Interviewer: The target is PmiA, the phagosome maturation inhibitor from Mycobacteriaceae, and the binder is a nanobody. Residues are counted straight along each chain, not by an antibody scheme.

Target sequence: MTTLEDFFLSPEAALAPGAAPPVNPFTDDDALLEAQIIEVRYDGIRSVLGIILEMRLAERISESSTALIVASEVTHYSWKQVDRKGGRTAWTIIGSVPEPNGPGVKLQLTLSPSAALSFTSNRASFYSVRINELENAAPPDYVEESLSEIRNGIARWNSEVDVVHSVCGV

Starting nanobody: EVQLVESGGGLVQAGESLRLSCAASGSTLPFIEQGWYRQPPGKQREGVAAIFSDDYKIYAESVKGRFAISKANAKNTVYLQMNSLRPEDTAVYYCKVQDRRGIYWGQGTQVTVSS

Predicted starting complex, target first:
């Protein structure tokens, strides 16, 4: 049985077979529109960046509740946001721009209401995955629900997953 | 349109070797990734090995040390050298390639390893 974390921790999990997504986040502008950032995780020992995406409201890749980007041999990443003054928001992707024609992978995400996430790496993989308990539920209301309710309604690293799509960038 | 043709499958005894080849035609773009997958009888397709444009290679744990992936860019061909074959390696083996426009699959070649 495979968890979301297995794709982050284990290089051979990148061999998991999945269909091609309808758009490739590493080559196609705005492939990730309306997906939301759940978590960013960086493993400094391996230089690997993981980004968990909420996909239930995504426009372009809509067949599953959750996605994961795993960027390998990362040389740069940054998160920049306005001061939320203690508030909570869904960080919704309103622009996703891959670097065309460059060596390696570079991806820039513009987030509503006001944040940006970017990375540069030698390789990256994108996985869309099903998590049984999430597929028929709406994503949580990040403003109105408690943190406990939100966490129970989104993907976690120990969530068991079935791969739907898989694509890579180099 | 990219077309992939696998060759090199067959029936062999346990402990023997085979080399699979996958030749691509119709390609006008550099490949990002080339790989081998297999579907054992009655099971889902599983990944075996992949090679990236920068020659980084990954292998399934079950084949590490026995299988080697390589490529010949001038021939648009990816290879899988399969040594020390075991009956559990019996499967239809599929070639996969990805370029910036899409992912393409071969039609498969049967490998059968008898005890």
């Amino acid at each position: 049985m495979t968890t979301l974390e297995d794709f982050f921790l284990s290089p051979e999990a990148a061999l998991a077979p999945g269909a091609a997504p309808p758009v490739n986040p590493f080559t196609d502008d705005d492939a990730l529109l309306e997906a939301q950032i759940i978590e960013v995780r960086y493993d400094g020992i391996r230089s690997v960046l993981g980004i968990i995406l909420e996909m239930r409201l995504a426009e372009r890749i809509s067949e599953s509740s959750t996605a994961l980007i795993v960027a390998s041999e990362v040389t740069h990443y940054s998160w920049k946001q306005v001061d939320r003054k203690g508030g909570r928001t869904a960080w919704t992707i309103i622009g996703s721009v891959p670097e065309p024609n460059g060596p390696g992978v570079k991806l820039q995400l513009t987030l509503s209401p006001s944040a940006a996430l970017s990375f540069t790496s030698n390789r990256a993989s994108f996985y869309s995955v099903r998590i049984n308990e999430l597929e028929n539920a709406a994503p949580p209301d990040y403003v109105e629900e408690s943190l406990s309710e939100i966490r129970n309604g989104i993907a976690r690293w120990n969530s068991e997953v079935d791969v739907v799509h898989s694509v890579c960038g180099v | 349109e990219v077309q992939l043709v696998e060759s090199g499958g067959g029936l062999v005894q346990a402990g023997e070797s085979l080399r699979l080849s996958c030749a691509a035609s119709g390609s006008t773009l550099p490949f990002i990734e080339q790989g081998w997958y297999r579907q054992p009888p009655g099971k889902q397709r599983e990944g075996v090995a992949a090679i990236f444009s920068d020659d980084y290679k990954i292998y399934a744990e079950s084949v590490k040390g026995r299988f080697a992936i390589s490529k010949a860019n001038a021939k648009n061909t990816v290879y899988l050298q399969m040594n020390s074959l075991r009956p559990e390696d019996t499967a239809v083996y599929y070639c996969k390639v990805q370029d910036r426009r899409g992912i393409y699959w071969g039609q498969g070649t049967q490998v059968t390893v008898s005890s």

Structures and outcomes alike are computed here; none has been measured in a laboratory. The first step pairs p.Phe52Tyr in CDR2 with p.Ile103Gln in CDR3. What do the old residues touch, and what follows?

Designer: Phe52 lies against the target's Arg123, Cys168 and Val170, while Ile103 rests on its Ala20. The pair is predicted to be advantageous, and it becomes the best design so far. Tyr52 keeps all three of Phe52's neighbors. Gln103 stays against Ala20 and adds a side-chain hydrogen bond to the backbone of the target's Ser166. That extra polar contact is a likely contributor, though the step doesn't separate the two mutations.

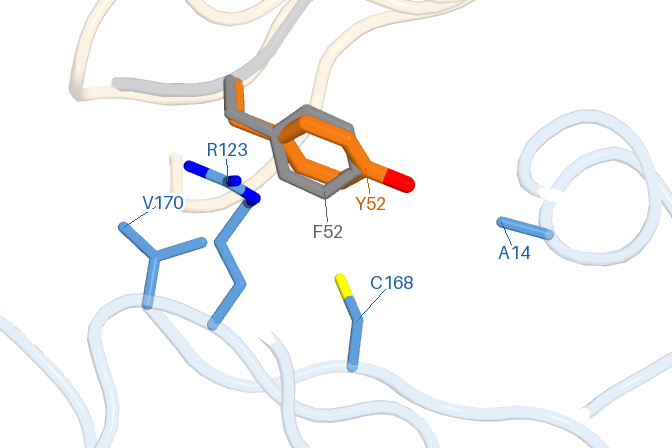
Close-up of p.Phe52Tyr, with the old side chain in gray, the new one in orange and the target's Ala14, Arg123, Cys168 and Val170 in blue. Only one of the repeated predictions is pictured each time, with dashes for its possible hydrogen bonds; a bond that most other predictions lack is treated as absent in the text.

Interviewer: The next step puts p.Tyr52Glu and p.Ile58Met together, both in CDR2. How does that compare?

Designer: Tyr52 has the contacts just described, and Ile58 sits against the target's Ala14 and Leu15. By the model, the double mutant is far less likely to bind, so the best design so far is unchanged. No dependable placement emerges, which leaves the new contacts unknown. One plausible reason is that Glu52 gives up an aromatic ring that lies against Cys168 and Val170; the part played by Met58 can't be separated.

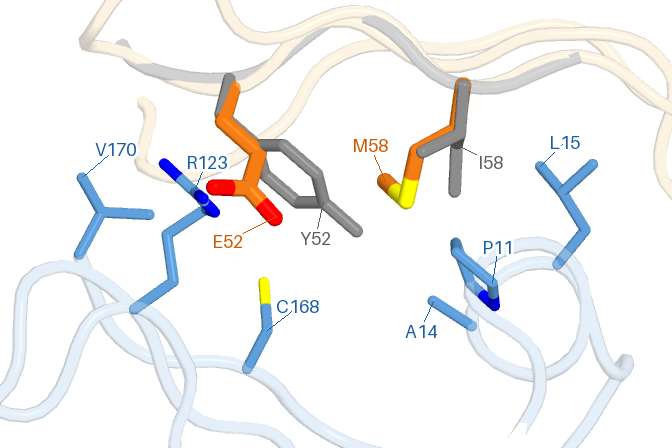
Close-up of p.Tyr52Glu and p.Ile58Met laid onto the earlier design's pose, near the target's Pro11, Ala14, Leu15, Arg123, Cys168 and Val170.

Interviewer: Now p.Tyr56Val in CDR2 comes with p.Gln98Leu in CDR3. What is at stake?

Designer: Tyr56 lies against the target's Arg123. Gln98 rests on Cys168, and its side chain also hydrogen-bonds to that residue's backbone. The pair is predicted to diminish binding severely and is not carried forward. The model can't place the variant with confidence. Leucine has no polar group to replace glutamine's hydrogen bond, which may be part of the cost, but losing the tyrosine ring could matter as well.

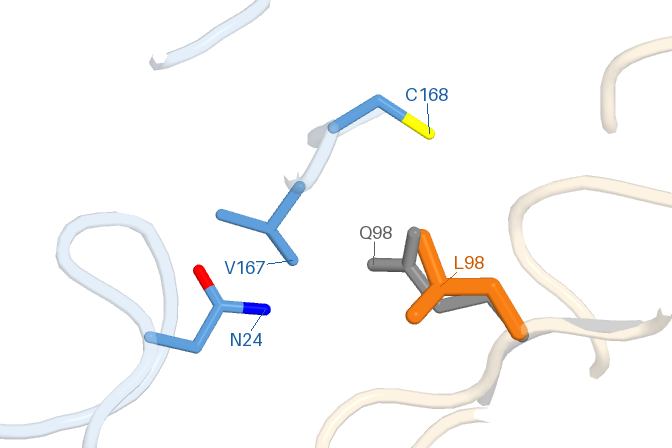
Close-up of p.Gln98Leu laid onto the earlier design's pose, with the target's Asn24, Val167 and Cys168.

Interviewer: Another step joins p.Tyr52Phe, which restores the starting residue, to p.Gln98Glu. What happens?

Designer: Tyr52 touches Arg123, Cys168 and Val170 on the target, and Gln98 holds Cys168 as before. This combination underperforms in silico by a wide margin, and the best design so far stays in place. Again there is no trustworthy pose to read. Since phenylalanine is already present at 52 in the starting design, the negative charge brought by Glu98 is the likelier problem, though that remains an inference.

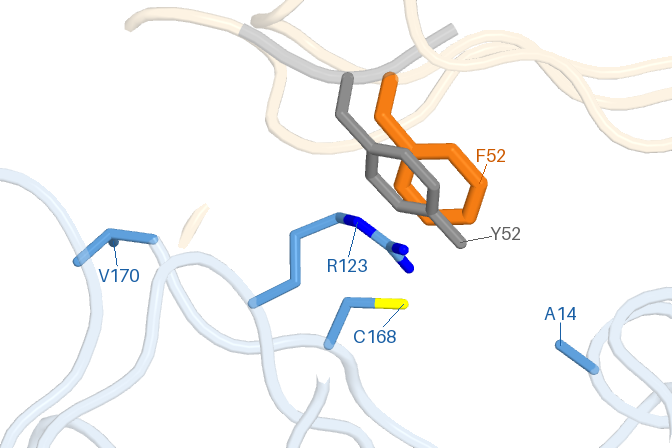
Close-up of p.Tyr52Phe, with the target's Ala14, Arg123, Cys168 and Val170.

Interviewer: What about p.Glu33Asp in CDR1 alongside p.Tyr56Asn in CDR2?

Designer: Glu33 lies against the target's Cys168, and Tyr56 against its Arg123. The mutations together are expected to reduce affinity greatly, so neither is kept. The predicted complex is too uncertain to give new contacts. Asparagine lacks the broad aromatic ring that tyrosine offers Arg123, which may explain some of the loss; aspartate, shorter than glutamate, may add to it.

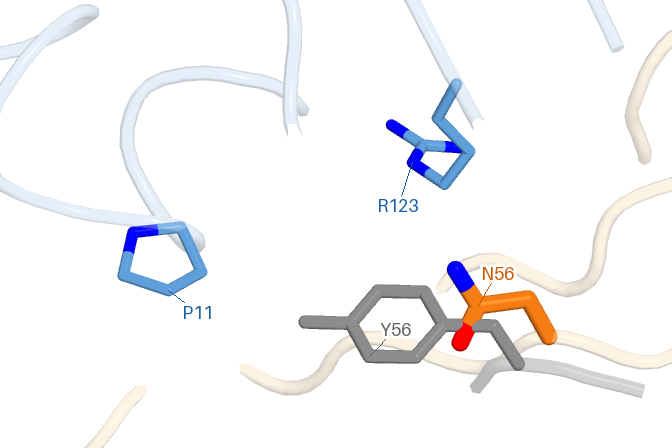
Close-up of p.Tyr56Asn, with the target's Pro11 and Arg123.

Interviewer: The following step combines p.Ala50Leu in CDR2 and p.Gln98Phe in CDR3. Where do those positions sit?

Designer: Ala50 only grazes the target's Leu15, whereas Gln98 both rests on Cys168 and hydrogen-bonds to its backbone. The pair is predicted to be strongly damaging, and the best design so far holds. The model offers no reliable arrangement for the new side chains. Phenylalanine is bulky and can't make glutamine's side-chain hydrogen bond, a probable handicap here, but the added bulk of Leu50 isn't ruled out.

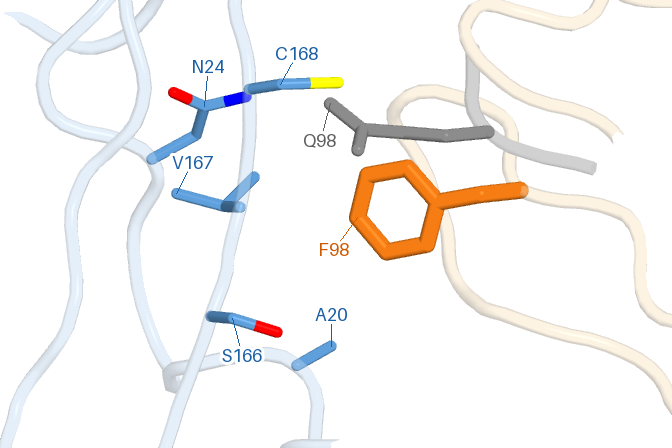
Close-up of p.Gln98Phe, with the target's Ala20, Asn24, Ser166, Val167 and Cys168.

Interviewer: Next, p.Gln98Glu returns, this time with p.Gln103Ile, which restores the starting residue there. Both are in CDR3. How does it fare?

Designer: Gln98 has its Cys168 contacts, and Gln103 combines a place against Ala20 with a hydrogen bond to the backbone of Ser166. By the model, this version is much less likely to bind, and it is dropped. Its pose is not settled enough to interpret. Isoleucine can't form the side-chain hydrogen bond to Ser166, so that contact is probably lost, on top of whatever the charge at 98 costs.

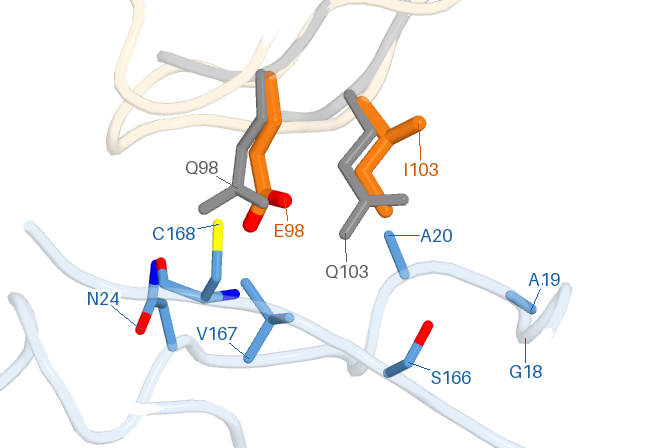
Close-up of p.Gln103Ile and p.Gln98Glu laid onto the earlier design's pose, near the target's Gly18, Ala19, Ala20, Asn24, Ser166, Val167 and Cys168.

Interviewer: And p.Lys57Thr in CDR2, again with p.Gln98Glu?

Designer: Lys57 has no steady contact with the target; Gln98 is still bonded to the Cys168 backbone. The step is predicted to diminish binding heavily, leaving the best design so far as it is. Once more, the model finds no convincing placement. Because Lys57 isn't in steady contact, suspicion falls on the charge at Glu98, although this mutation is never tried alone.

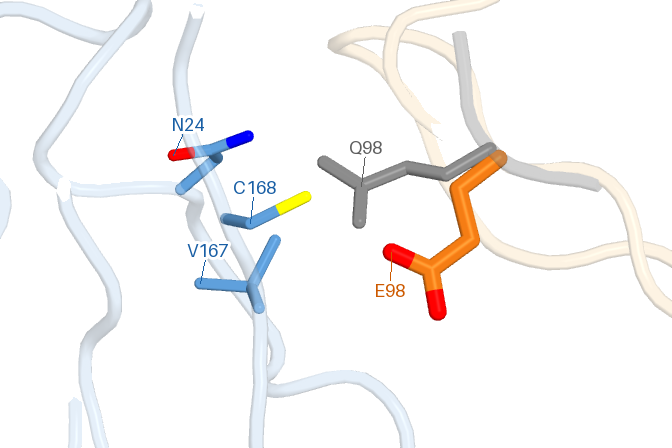
Close-up of p.Gln98Glu laid onto the earlier design's pose, with the target's Asn24, Val167 and Cys168.

Interviewer: The next step has p.Phe31Leu in CDR1 and p.Arg100Asn in CDR3. What do they change?

Designer: Phe31 makes no steady contact with the target, while Arg100 lies against its Thr27. This pair outperforms the best design so far in silico and takes its place. Yet Leu31 still has no steady contact, and Asn100 still lies against Thr27. The listed contacts therefore don't explain the gain.

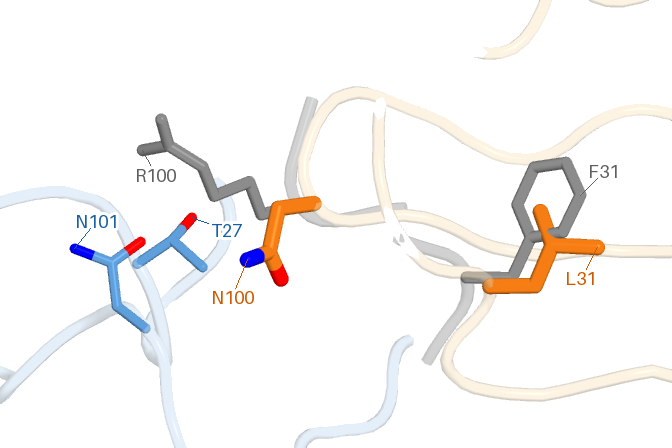
Close-up of p.Arg100Asn and p.Phe31Leu, with the target's Thr27 and Asn101.

Interviewer: From that design, p.Glu33Phe in CDR1 is joined by p.Tyr59Glu in CDR2. What does the model say?

Designer: Glu33 rests on the target's Cys168, and Tyr59 makes only slight contact with Glu12 and Leu15. Together they are expected to enhance affinity, and the result becomes the best design so far. Phe33 keeps the Cys168 contact, Glu59 stays as marginal as Tyr59 was, and the neighboring Ile32 loses its contact with Val170. An uncharged aromatic ring probably suits Cys168 better than a charged side chain does, but the benefit can't be assigned to Phe33 alone.

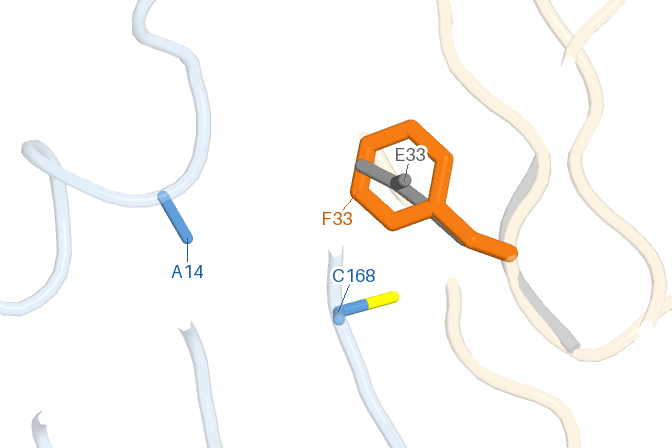
Close-up of p.Glu33Phe, with the target's Ala14 and Cys168.

Interviewer: Then p.Gln34Glu in CDR1 and p.Asp55Gly in CDR2. Do these reach the target?

Designer: Neither Gln34 nor Asp55 has a steady contact with it. The pair is predicted to be tolerated, coming out about level, so the best design so far is retained. Glu34 and Gly55 make no steady contact either, which fits the flat result.

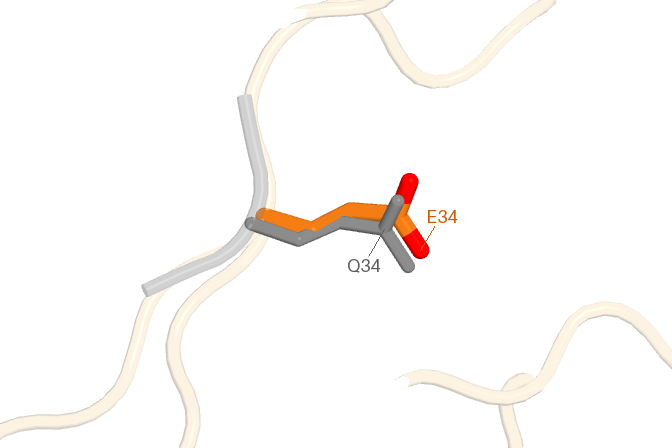
Close-up of p.Gln34Glu, with no target residue near enough to be drawn.

Interviewer: Now two neighbors in CDR2 change, p.Ser53Asn and p.Asp54Asn. What is there beforehand?

Designer: Ser53 just reaches the target's Val170, and Asp54 forms a salt bridge with its Arg123. The double mutant is predicted to be severely damaging and goes no further. Asn54 shifts to Val170, and Asn53 remains at the edge of that same residue. Tyr56 gains a hydrogen bond to Arg123, evidently not enough to compensate. Loss of the negative charge opposite Arg123 is the likely main cost, with some doubt because position 53 changes too.

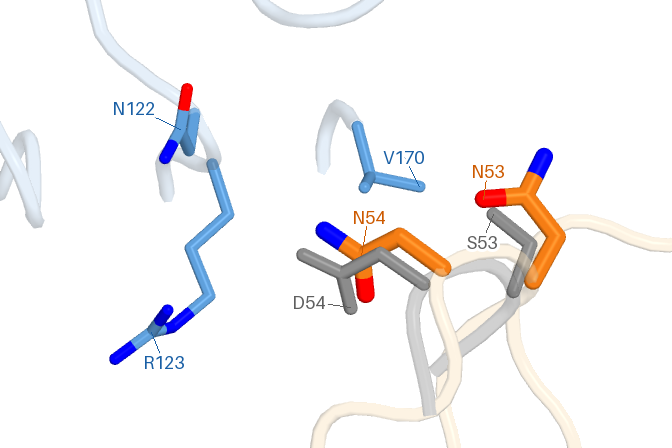
Close-up of p.Asp54Asn and p.Ser53Asn, with the target's Asn122, Arg123 and Val170.

Interviewer: What of p.Phe33Val in CDR1 with p.Gln103Tyr in CDR3?

Designer: Phe33 lies on Cys168, and Gln103 touches Ala20 while hydrogen-bonding to the Ser166 backbone. In silico, the pair underperforms by a large margin, and the best design so far remains. Val33 has no steady target contact. Tyr103 reaches Ala19 and Ala20 but no longer bonds to Ser166, while Ile32 regains Val170. Valine's smaller side chain may be too short to replace phenylalanine, and the missing hydrogen bond may hurt as well.

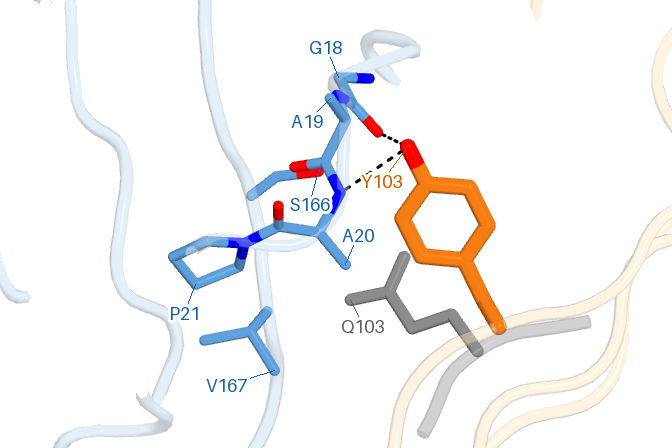
Close-up of p.Gln103Tyr, with the target's Gly18, Ala19, Ala20, Pro21, Ser166 and Val167.

Interviewer: Position 103 changes again, with p.Gln103Glu beside p.Tyr56Ser in CDR2. What is the result?

Designer: Gln103 has its Ala20 and Ser166 contacts, and Tyr56 covers Arg123. This version is far less likely to bind, by the model, and isn't carried forward. No firm pose supports a list of new contacts. Serine is much smaller than tyrosine and has no ring to set against Arg123, a plausible source of loss; the new charge at 103 may be another.

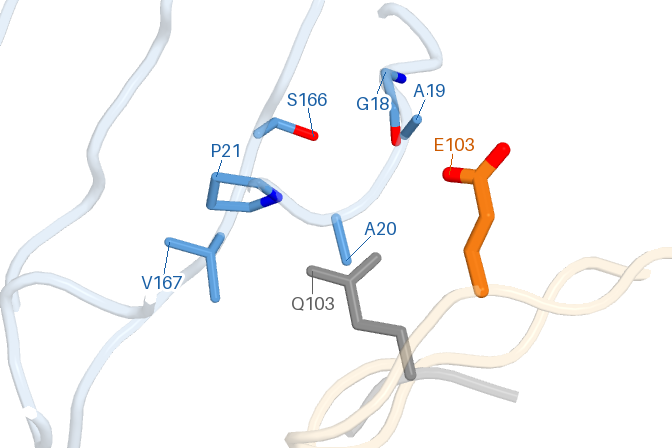
Close-up of p.Gln103Glu, with the target's Gly18, Ala19, Ala20, Pro21, Ser166 and Val167.

Interviewer: Here p.Tyr56Ser comes with p.Asn100Arg, which restores the starting residue in CDR3. How does this one look?

Designer: Tyr56 lies against Arg123, and Asn100 against Thr27. The pair is expected to reduce affinity sharply, so the best design so far stands. Ser56 does hydrogen-bond to Arg123, Arg100 only skims Asn24, Thr27 and Asn101, and Ile32 gains Val170. It seems that one hydrogen bond doesn't replace the tyrosine ring, though the change at 100 may contribute.

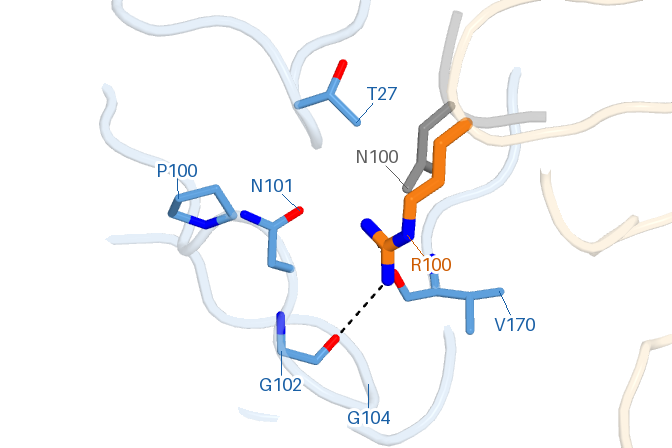
Close-up of p.Asn100Arg, with the target's Thr27, Pro100, Asn101, Gly102, Gly104 and Val170.

Interviewer: And p.Ser53Trp in CDR2 with p.Asn100Gln in CDR3?

Designer: Ser53 sits at the margin of Val170, and Asn100 against Thr27. The step is predicted to be highly damaging, and the best design so far is kept. Trp53 lies on the target's Pro103, Gln100 still meets Thr27, and Ile32 gains Val170 as Tyr52 loses it. The large tryptophan may disturb its neighbor Tyr52, but the contacts leave much of the drop unexplained.

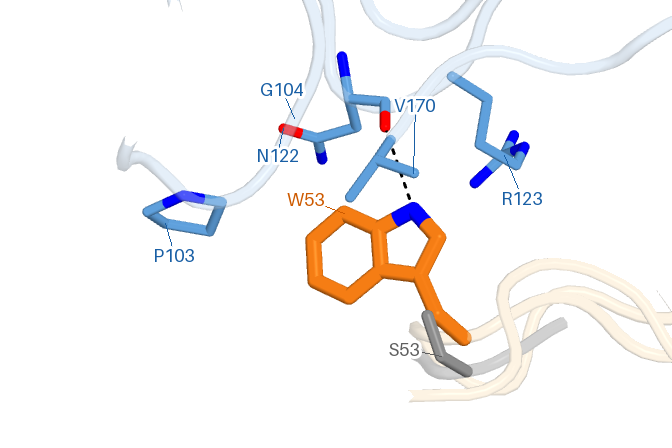
Close-up of p.Ser53Trp, with the target's Pro103, Gly104, Asn122, Arg123 and Val170.

Interviewer: Which design stands at the end, and how does it compare with the start?

Designer: It is the one carrying p.Phe31Leu, p.Glu33Phe, p.Phe52Tyr, p.Tyr59Glu, p.Arg100Asn and p.Ile103Gln. It is predicted to be far better than the starting nanobody, with a confidently modelled interface.

Final nanobody: EVQLVESGGGLVQAGESLRLSCAASGSTLPLIFQGWYRQPPGKQREGVAAIYSDDYKIEAESVKGRFAISKANAKNTVYLQMNSLRPEDTAVYYCKVQDNRGQYWGQGTQVTVSS

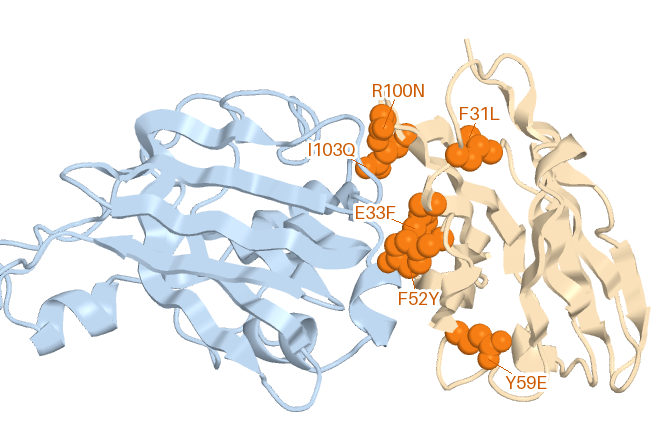
The whole final complex, with the target in pale blue, the binder in pale orange and the side chains that differ from the start as orange spheres.

Interviewer: So what does this target want from a binder?

Designer: The predictions favor a negative charge and aromatic rings around the target's Arg123: Asp54 for the salt bridge, Tyr56 and Tyr52 beside it. Replacing Tyr56 with valine, asparagine or serine always accompanies a large predicted loss. At 52, both tyrosine and phenylalanine appear in workable designs, while glutamate appears only in a failing pair.

Around Cys168, they favor an aromatic at 33 and a neutral, polar glutamine at 98. Glutamate, leucine and phenylalanine at 98 all coincide with steep predicted losses. Gln103 suits the spot between Ala20 and the Ser166 backbone; isoleucine, tyrosine and glutamate each do poorly there in later pairs. Ile58 and Tyr37 supply contacts at Leu15, though Tyr37 is never varied.

Asn100 is the best choice seen against Thr27, for reasons the contacts don't show. Positions 34 and 55 look free to vary. What to avoid is losing the charge at 54, shrinking the ring at 56, or adding charge or greasy bulk at 98. Every step changes two residues at once, so these are leanings, and single mutations would test them better.